Substitutions in an antibody Fv against a bacterial pyrophosphokinase

The target is 2-amino-4-hydroxy-6-hydroxymethyldihydropteridine pyrophosphokinase, a bacterial enzyme of folate synthesis. All structures and outcomes here are computed, and every judgment of binding rests on a predicted interface score, with nothing measured.

Target sequence: MSEAMEEKNVKEVALSLGSNVGDSYQTLLSSLKDLSRFVDDMKVSSFYRTDPMDMKYQPDFINLVVAGKTSISPDTLLKKVNSVEKKYGRARSIKYGPRTLDIDIILFGSEIVKRDDLVIPHPAFRRRLFVIEPLAEIAPEMKDPVDGKEVHEILKEARARFSNRIEKL

Starting design: VH: QVQLVQSGAEVKKPGSSVKVSCKASGGTSRNSFISWVRQAPGQGLEWMGGIVPVPGIANYAQKFQGRVTITADESTSTAYMELSSLRSEDTAVYYCARTDFGSNFSFALDIWGQGTMVTVSS VL: DIQMTQSPSTLSASVGDRVTITCRASQSIDKFLAWYQQKPGKAPKLLIYKASNLQSGVPSRFSGSGSGTEFTLTISSLQPDDFATYYCQQYESPPYTFGGGTKVEIK

A model of the two together, with the target as the first chain:
């Protein structure tokens, strides 16, 4: 309610969303509304289309990233993100295929979390152009708490190292 | 400072169609949701449909049952609404309205066009 | 479809009055509700989004509250510029329906 109350324990967060089964765009758009229930001032990147990574074995992914603010804990955020993923379920036709909706916690303020069930920053984000490109679009100055680099710097380095095809839609 | 400028008023006969344009100035259509809302004389606001211009996903209110087509041209930052098989009860002011869901996610319509009066009479 | 019921349909008030307009949804819409002001011959203007967030440039005498199915728009001290018709709109799920409107008249 008051501005002072909203600033208490408010952290900037980044989430990565991906879908490659069924109506990927509709799934992503619907999930944005669900995320906005607990992520405030939410910025949304463009949609990106990516070739499947070697580990995915799947049709092209549609990806986007959101950045916003939250006053809930990392644990609560994880539970809520898992609930949103579960709402859209795994596609019935593929036992080992990707889920209809994947949501990863990329960054949570300056928090560094290293647990079996939760690692923040996400351990793979620095090598994933499909995360870094959209994140740099909406939050280029957001920092990796591990080394203090801003996302735009991380993107420059990642573009030099990785050649995955990614198309901003 | 985005503004939505709509095409001018039209007088149409029953059975014909109308296509109203909505051009965004000072902005891009990416990460936008553009709605079409109409208002008959003395009546309230009625949501007709909307589009996310990139990648071109449109949704329609069931009431308009295939009579409405909403499209967008990203290159000109212009959205279009075409309503076919016009009837006298389609006489209304037609508004386009926009939400930039990229900057601060919301589907609340924060920028409105000036409205286009469409009069359907014999 | 989610139906939005506004009350009252018409309201007479004087400058300085506290005005409250109610909007009820036929099913939960969480906080996905907007309030608009419309003056004759003009396009609607967004006042409140996400039930309680004041749009930039809107006077602080406007406030919104509620969640779930019951929502209110309050004008704490009515000004001459506030005589208009007010609409709520849900944006939880399409079609993004409007309420029937509340006309605030001078008296």
């Amino acid at each position: 309610m008051s501005e002072a109350m909203e600033e208490k324990n408010v952290k900037e967060v980044a989430l990565s969303l991906g879908s490659n089964v069924g109506d990927s765009y509709q799934t992503l758009l619907s999930s944005l509304k669900d995320l906005s229930r607990f992520v405030d001032d939410m910025k949304v990147s463009s949609f990106y289309r990516t070739d499947p990574m070697d580990m995915k074995y799947q049709p092209d992914f549609i990806n986007l990233v959101v950045a916003g603010k939250t006053s809930i804990s990392p644990d609560t955020l994880l539970k809520k993100v898992n609930s949103v993923e579960k709402k859209y379920g795994r596609a019935r036709s593929i036992k080992y295929g990707p889920r209809t909706l994947d949501i990863d916690i990329i960054l949570f303020g300056s928090e560094i979390v290293k647990r079996d069930d939760l690692v923040i920053p996400h351990p793979a984000f620095r090598r994933r152009l499909f995360v870094i490109e959209p994140l740099a679009e909406i939050a280029p100055e957001m920092k990796d708490p591990v080394d203090g680099k801003e996302v735009h710097e991380i993107l420059k380095e990642a573009r030099a190292r990785f050649s995955n095809r990614i198309e901003k839609l | 400072q985005v503004q939505l400028v709509q095409s001018g008023a039209e007088v149409k006969k029953p059975g014909s169609s109308v296509k109203v344009s909505c051009k965004a100035s000072g902005g891009t259509s990416r990460n936008s949701f553009i709605s079409w809302v109409r208002q008959a004389p003395g009546q309230g606001l009625e949501w007709m449909g909307g589009i996310v211009p990139v990648p071109g996903i449109a949704n329609y209110a069931q009431k308009f049952q295939g009579r409405v087509t909403i499209t967008a041209d990203e290159s000109t930052s212009t959205a279009y609404m075409e309503l076919s098989s016009l009837r006298s009860e389609d006489t209304a002011v037609y508004y386009c309205a926009r939400t930039d869901f990229g900057s601060n996610f919301s589907f609340a319509l924060d920028i409105w066009g000036q409205g286009t009066m469409v009069t359907v009479s014999s | 479809d989610i139906q939005m019921t506004q009350s009252p349909s018409t309201l007479s008030a004087s400058v300085g009055d506290r005005v409250t307009i109610t909007c009820r949804a036929s099913q939960s819409i969480d906080k996905f509700l907007a309030w608009y002001q419309q003056k004759p011959g003009k396009a609607p203007k967004l006042l409140i989004y996400k039930a309680s967030n004041l749009q930039s440039g809107v006077p602080s005498r406007f406030s919104g509250s509620g969640s779930g199915t019951e929502f209110t728009l309050t004008i704490s001290s009515l000004q001459p510029d506030d005589f208009a018709t007010y609409y709520c709109q849900q944006y939880e799920s399409p079609p993004y329906t409007f309420g029937g409107g509340t006309k605030v008249e001078i008296k």

Numbering runs sequentially along each chain, without an antibody numbering scheme. Residues marked heavy or light belong to the Fv.

The starting design sits against a target helix and the loop that follows it. In CDR-H3, heavy Phe105 rests among target Leu32, Lys33, Ser36, Met42 and Val44, and its backbone hydrogen-bonds to that of Met42. Heavy Gly102 and Asn31 bond to the backbone of target Val44. CDR-H2 lies against target Tyr25, Gln26 and Leu169. Light Asp30 and Glu92 form salt bridges with target Arg37, and light Lys50 forms one with target Asp40. Each mutant is built on the working design, the best so far, and compared with it.

The first mutant has isoleucine in place of heavy Ser103 and proline in place of heavy Asp110, both in CDR-H3. It scores above the starting design. Position 103 only grazes target Met42 and Lys43 with either side chain, and position 110 has no lasting contact. However, the backbone hydrogen bond to target Val44 passes from heavy Gly102 to heavy Phe101, and heavy Arg30 settles against target Leu169. Branched isoleucine and cyclic proline both restrict a backbone, so the gain may come from loop shape. Both substitutions enter the working design.

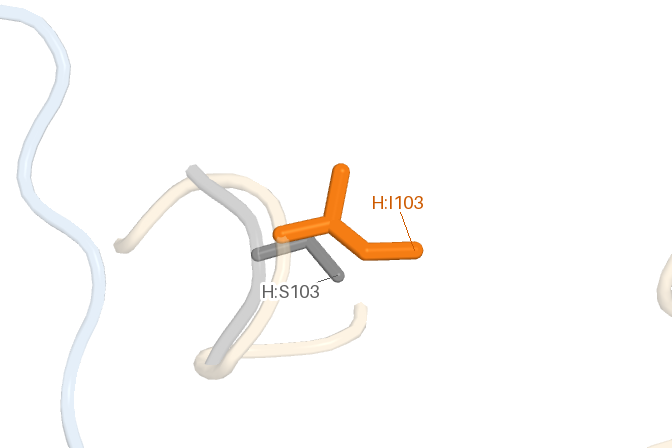
Isoleucine in place of heavy Ser103, with the old side chain gray and the new one orange; target residues, blue in these close-ups, are too distant to be drawn here. In every panel, a dashed line is a polar contact in that particular model; only those that persist from model to model count as bonds in the text.

With methionine in place of heavy Ile103 and isoleucine in place of heavy Phe105, the design scores far below the working design. Met103 stays at the margin. Ile105 touches target Leu32, Ser36 and Met42, but loses Lys33, Val44 and the backbone bond to Met42. The heavy Phe101 bond to target Val44 also goes, along with the salt bridges of light Lys50 and Glu92. A short, branched side chain probably cannot fill the space of the ring.

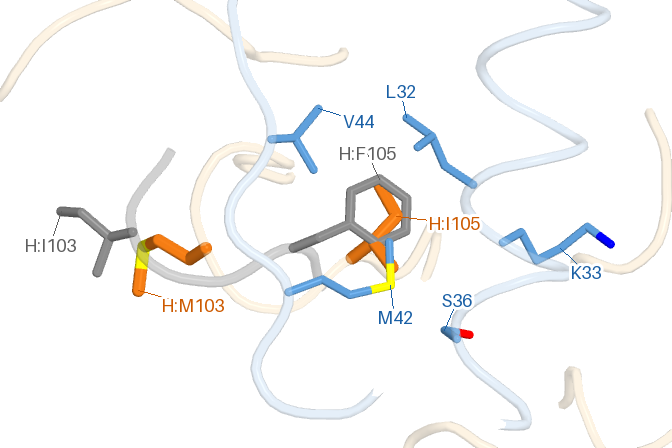
Isoleucine in place of heavy Phe105 and methionine in place of heavy Ile103, with target Leu32, Lys33, Ser36, Met42 and Val44.

Leucine in place of heavy Phe105, together with serine in place of light Phe32 in CDR-L1, scores far below the working design. The prediction finds no reliable placement for this Fv, so there are no new contacts to read. Light Phe32 had lain against target Lys33 and Arg37, whose long hydrocarbon stems suit an aromatic face. Removing both rings plausibly strips too much cover from the helix.

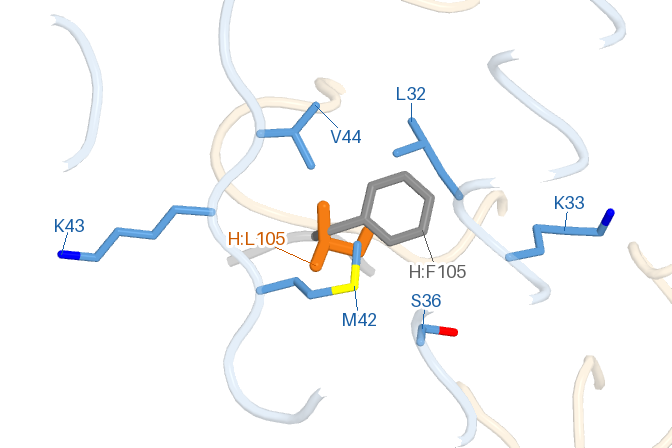
Leucine in place of heavy Phe105, with target Leu32, Lys33, Ser36, Met42, Lys43 and Val44.

The next mutant carries threonine in place of heavy Asn31 in CDR-H1 and alanine in place of heavy Gly102. It scores above the working design. Thr31 gives up the hydrogen bond to target Val44 and rests against target Ser46. Ala102 still only brushes target Lys43 and Val44, now with Ile138 too. Heavy Phe101 gains packing against target Val44, and heavy Arg30 against target Lys168. A snugger fit may outweigh the lost bond, though neither substitution can be credited alone. Both are kept.

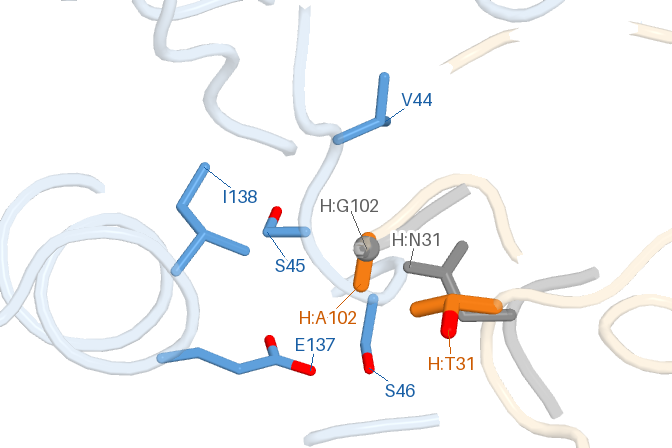
Threonine in place of heavy Asn31 and alanine in place of heavy Gly102, with target Val44, Ser45, Ser46, Glu137 and Ile138.

Isoleucine in place of heavy Phe105, now paired with valine in place of light Ser93 in CDR-L3, scores far below the working design. Position 93 skims target Lys33 before and after. Ile105 retains target Leu32, Met42 and Val44 but misses Lys33 and Ser36, and the backbone bonds from heavy 105 and 101 both disappear. The same bonds are lost in both isoleucine mutants, which suggests that the ring helps hold CDR-H3 against the target backbone.

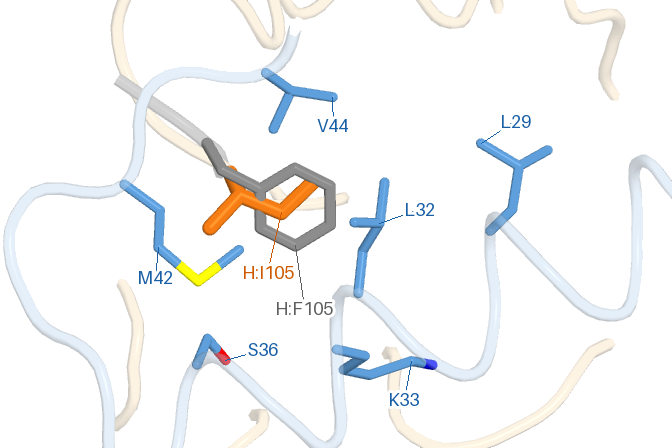
Isoleucine in place of heavy Phe105, with target Leu29, Leu32, Lys33, Ser36, Met42 and Val44.

A mutant with serine in place of both heavy Ala102 and heavy Ala108 scores level with the working design. Ser102 has the same glancing contact with target Lys43, Val44 and Ile138, and position 108 stays clear of the target. Heavy Arg30 moves away from the like charge of target Lys168, with no evident benefit. The added hydroxyls find no target partner, and the alanines stay.

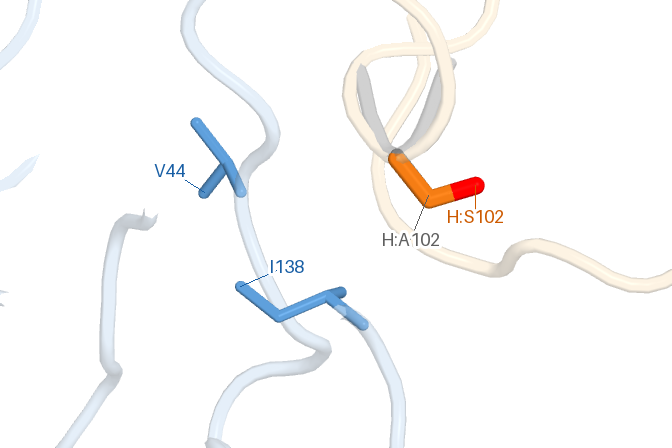
Serine in place of heavy Ala102, with target Val44 and Ile138.

Putting isoleucine in place of heavy Thr31 and lysine in place of heavy Pro55 in CDR-H2 gives a mutant that scores below the working design. Position 31 shifts from target Ser46 to Phe47. Lys55 keeps proline's contact with target Tyr25 but loses Phe47, which heavy Val54 picks up. A charge may sit poorly beside these aromatic rings, or isoleucine may be too bulky at 31; the contacts do not decide between them.

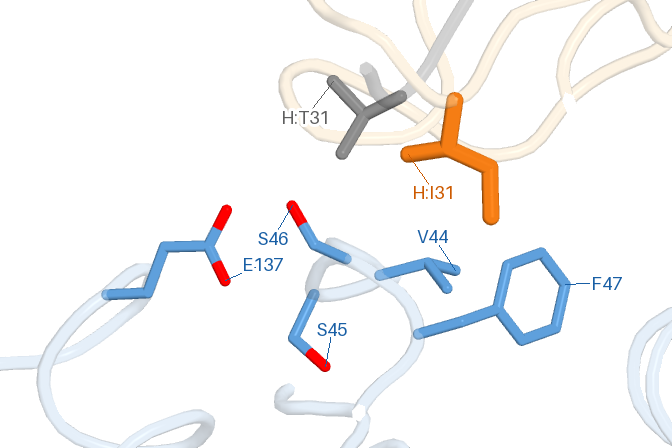
Isoleucine in place of heavy Thr31, with target Val44, Ser45, Ser46, Phe47 and Glu137.

Next come aspartate in place of heavy Phe105, serine in place of light Asp30 and leucine in place of light Glu92. The mutant scores far below the working design, and its position on the target is too uncertain to interpret. It puts a carboxylate where the ring met a largely nonpolar patch and removes both acidic partners of target Arg37. Either could be costly.

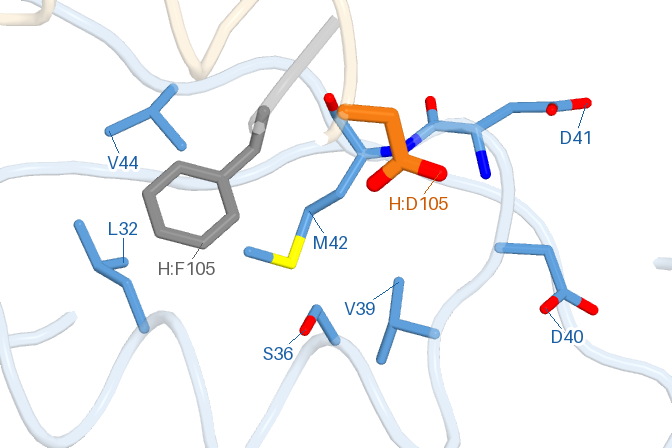
Aspartate in place of heavy Phe105, laid onto the earlier design's pose, with target Leu32, Ser36, Val39, Asp40, Asp41, Met42 and Val44.

With leucine in place of heavy Pro55 and histidine in place of heavy Ala102, the score is about unchanged. Leu55 adds target Leu29 to Tyr25 and Phe47. His102 reaches target Ser45 and Ile138 and hydrogen-bonds to Ser46. Meanwhile heavy Thr31 trades target Ser46 for Val44, and heavy Arg30 leaves target Lys168. Larger side chains fit, but their added contacts bring no net predicted gain, and neither is kept.

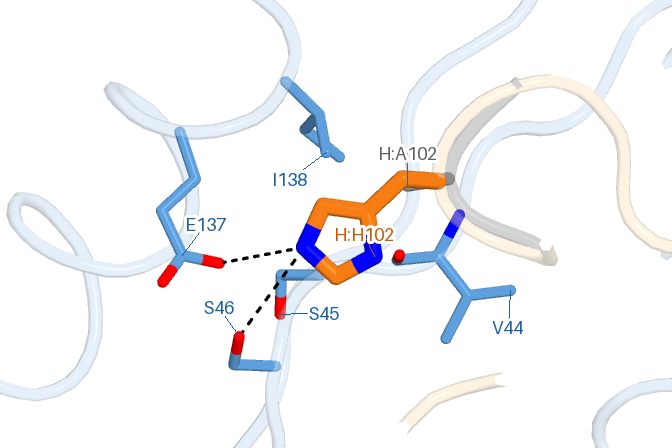
Histidine in place of heavy Ala102, with target Val44, Ser45, Ser46, Glu137 and Ile138.

Glycine in place of heavy Pro55, isoleucine in place of heavy Ala58 and threonine in place of heavy Ser106 together score above the working design. Gly55 gives up target Phe47 and only grazes Tyr25, while positions 58 and 106 make no steady contact before or after. Heavy Val54 now meets target Phe47 and heavy Ile57 reaches target Leu29, although heavy Arg30 loses target Lys168 and its hydrogen bond to Leu169. A more flexible CDR-H2 may let these hydrophobic neighbours settle closer. All three substitutions are carried forward.

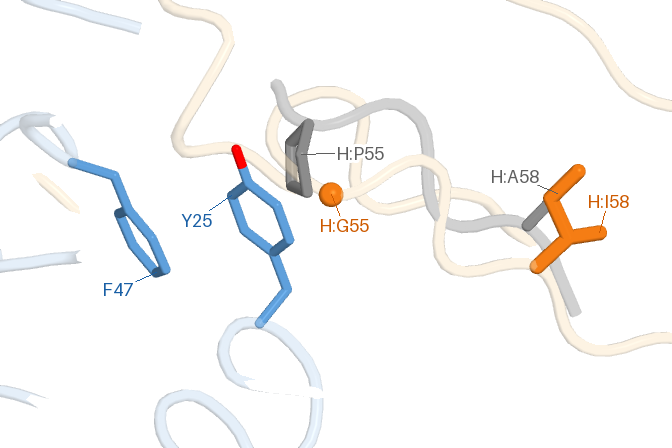
Glycine in place of heavy Pro55 and isoleucine in place of heavy Ala58, with target Tyr25 and Phe47.

The following mutant has phenylalanine in place of heavy Ile34, proline back in place of heavy Gly55 and valine in place of heavy Ala102. It scores far below the working design. Pro55 regains target Tyr25 and Val102 makes a backbone bond with target Val44, but heavy Val54 lifts off target Phe47 and heavy Phe101 loses its packing on Val44. Proline served in earlier working designs, so it seems unlikely to explain the whole fall. Phe34 stays off the target and might crowd the loops from within, though the contacts cannot show that.

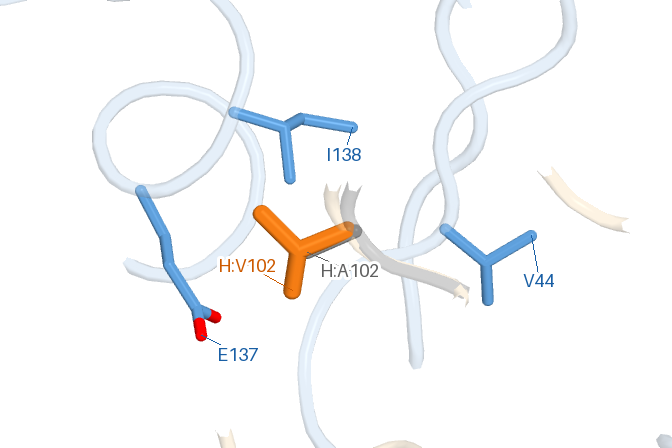
Valine in place of heavy Ala102, with target Val44, Glu137 and Ile138.

Asparagine in place of heavy Thr31, tryptophan in place of light Phe32 and aspartate in place of light Glu92 score about the same as the working design. Asn31 keeps target Phe47 and exchanges packing on Val44 for hydrogen bonds to the Val44 and Ser45 backbone. Trp32 covers target Lys33 as well as Arg37, and the shorter Asp92 pairs with Lys33 instead of Arg37. Heavy Ile57 loses target Leu29, and heavy Phe105 loses target Ser36. These look like even trades among similar chemistries, and none is adopted.

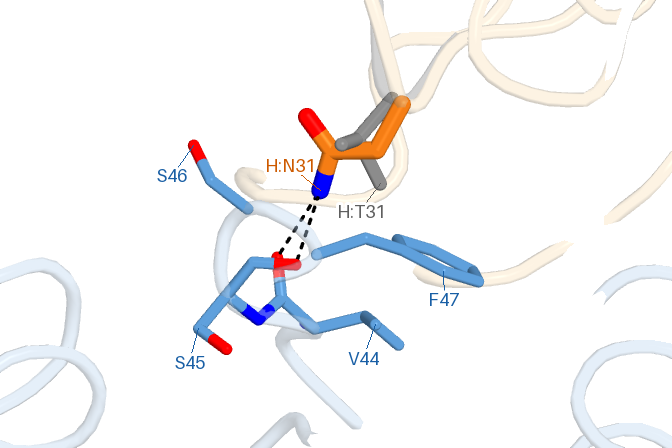
Asparagine in place of heavy Thr31, with target Val44, Ser45, Ser46 and Phe47.

Valine in place of heavy Asn104 with leucine in place of heavy Phe105 scores below the working design. Position 104 just brushes target Met42 either way. Leu105 preserves the backbone bond and the contacts with target Leu32, Met42 and Val44, but falls short of Lys33 and Ser36. The loss plausibly reflects that reduced reach along the helix. It is milder than with the earlier leucine mutant, which also lacked the ring at light 32.

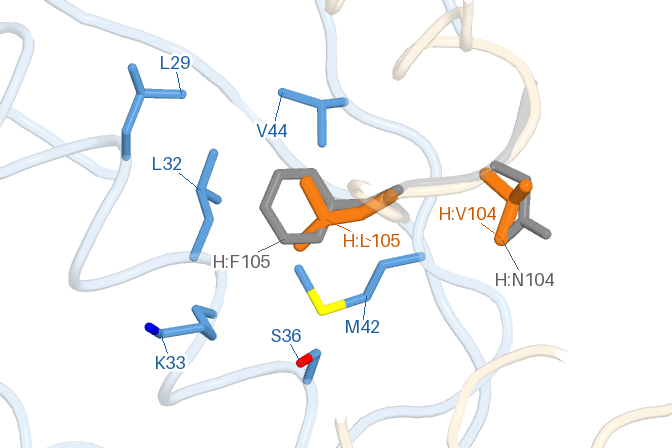
Leucine in place of heavy Phe105 and valine in place of heavy Asn104, with target Leu29, Leu32, Lys33, Ser36, Met42 and Val44.

Tyrosine in place of light Asp30 and glutamine in place of light Tyr49, a framework residue, score on a par with the working design. Tyr30 replaces the salt bridge to target Arg37 with packing against it and a hydrogen bond to its backbone. Gln49 drops a faint contact with target Asp41, and heavy Phe101 gains target Leu29. Arg37 appears to accept an aromatic partner here about as well as an acid. The working design stands.

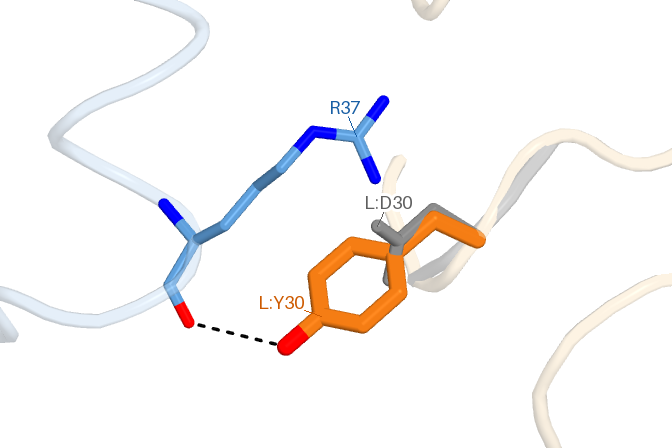
Tyrosine in place of light Asp30, with target Arg37.

The best design overall is the working design established by the Gly55 mutant. It carries heavy Thr31, Gly55, Ile58, Ala102, Ile103, Thr106 and Pro110, with the light chain unchanged. It scores far above the start, and its interface is predicted with confidence.

Final design: VH: QVQLVQSGAEVKKPGSSVKVSCKASGGTSRTSFISWVRQAPGQGLEWMGGIVPVGGIINYAQKFQGRVTITADESTSTAYMELSSLRSEDTAVYYCARTDFAINFTFALPIWGQGTMVTVSS VL: DIQMTQSPSTLSASVGDRVTITCRASQSIDKFLAWYQQKPGKAPKLLIYKASNLQSGVPSRFSGSGSGTEFTLTISSLQPDDFATYYCQQYESPPYTFGGGTKVEIK

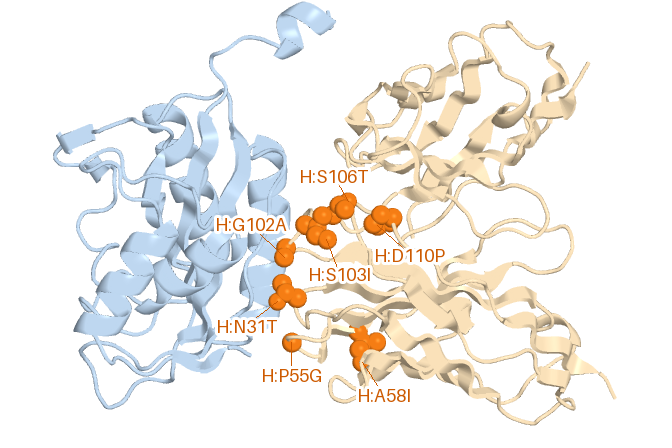
The final complex, with the target pale blue, the Fv pale orange and the side chains that differ from the start as orange spheres.

Against this target, the predictions chiefly favor phenylalanine at heavy 105, spanning target Leu32, Lys33, Ser36, Met42 and Val44, with backbone bonds from heavy 105 to Met42 and heavy 101 to Val44. Every mutant with isoleucine, leucine or aspartate at 105 scores lower, although each has other substitutions too. They also favor hydrophobic heavy Val52, Val54 and Ile57 over the patch formed by target Tyr25, Leu29 and Phe47, with glycine at heavy 55 in the best combination. Threonine or asparagine suits heavy 31, and alanine is enough at heavy 102.

On the light chain, the favored pattern is an aromatic ring at 32, an acid at 92 and an acid or tyrosine at 30, facing target Lys33 and Arg37, with light Lys50 paired to target Asp40. The predictions argue against shrinking or charging heavy 105, and against the combinations containing heavy Lys55 or Phe34. Extra contacts alone often leave the score level, whereas the gains come from substitutions at the edges that appear to seat neighbouring residues better.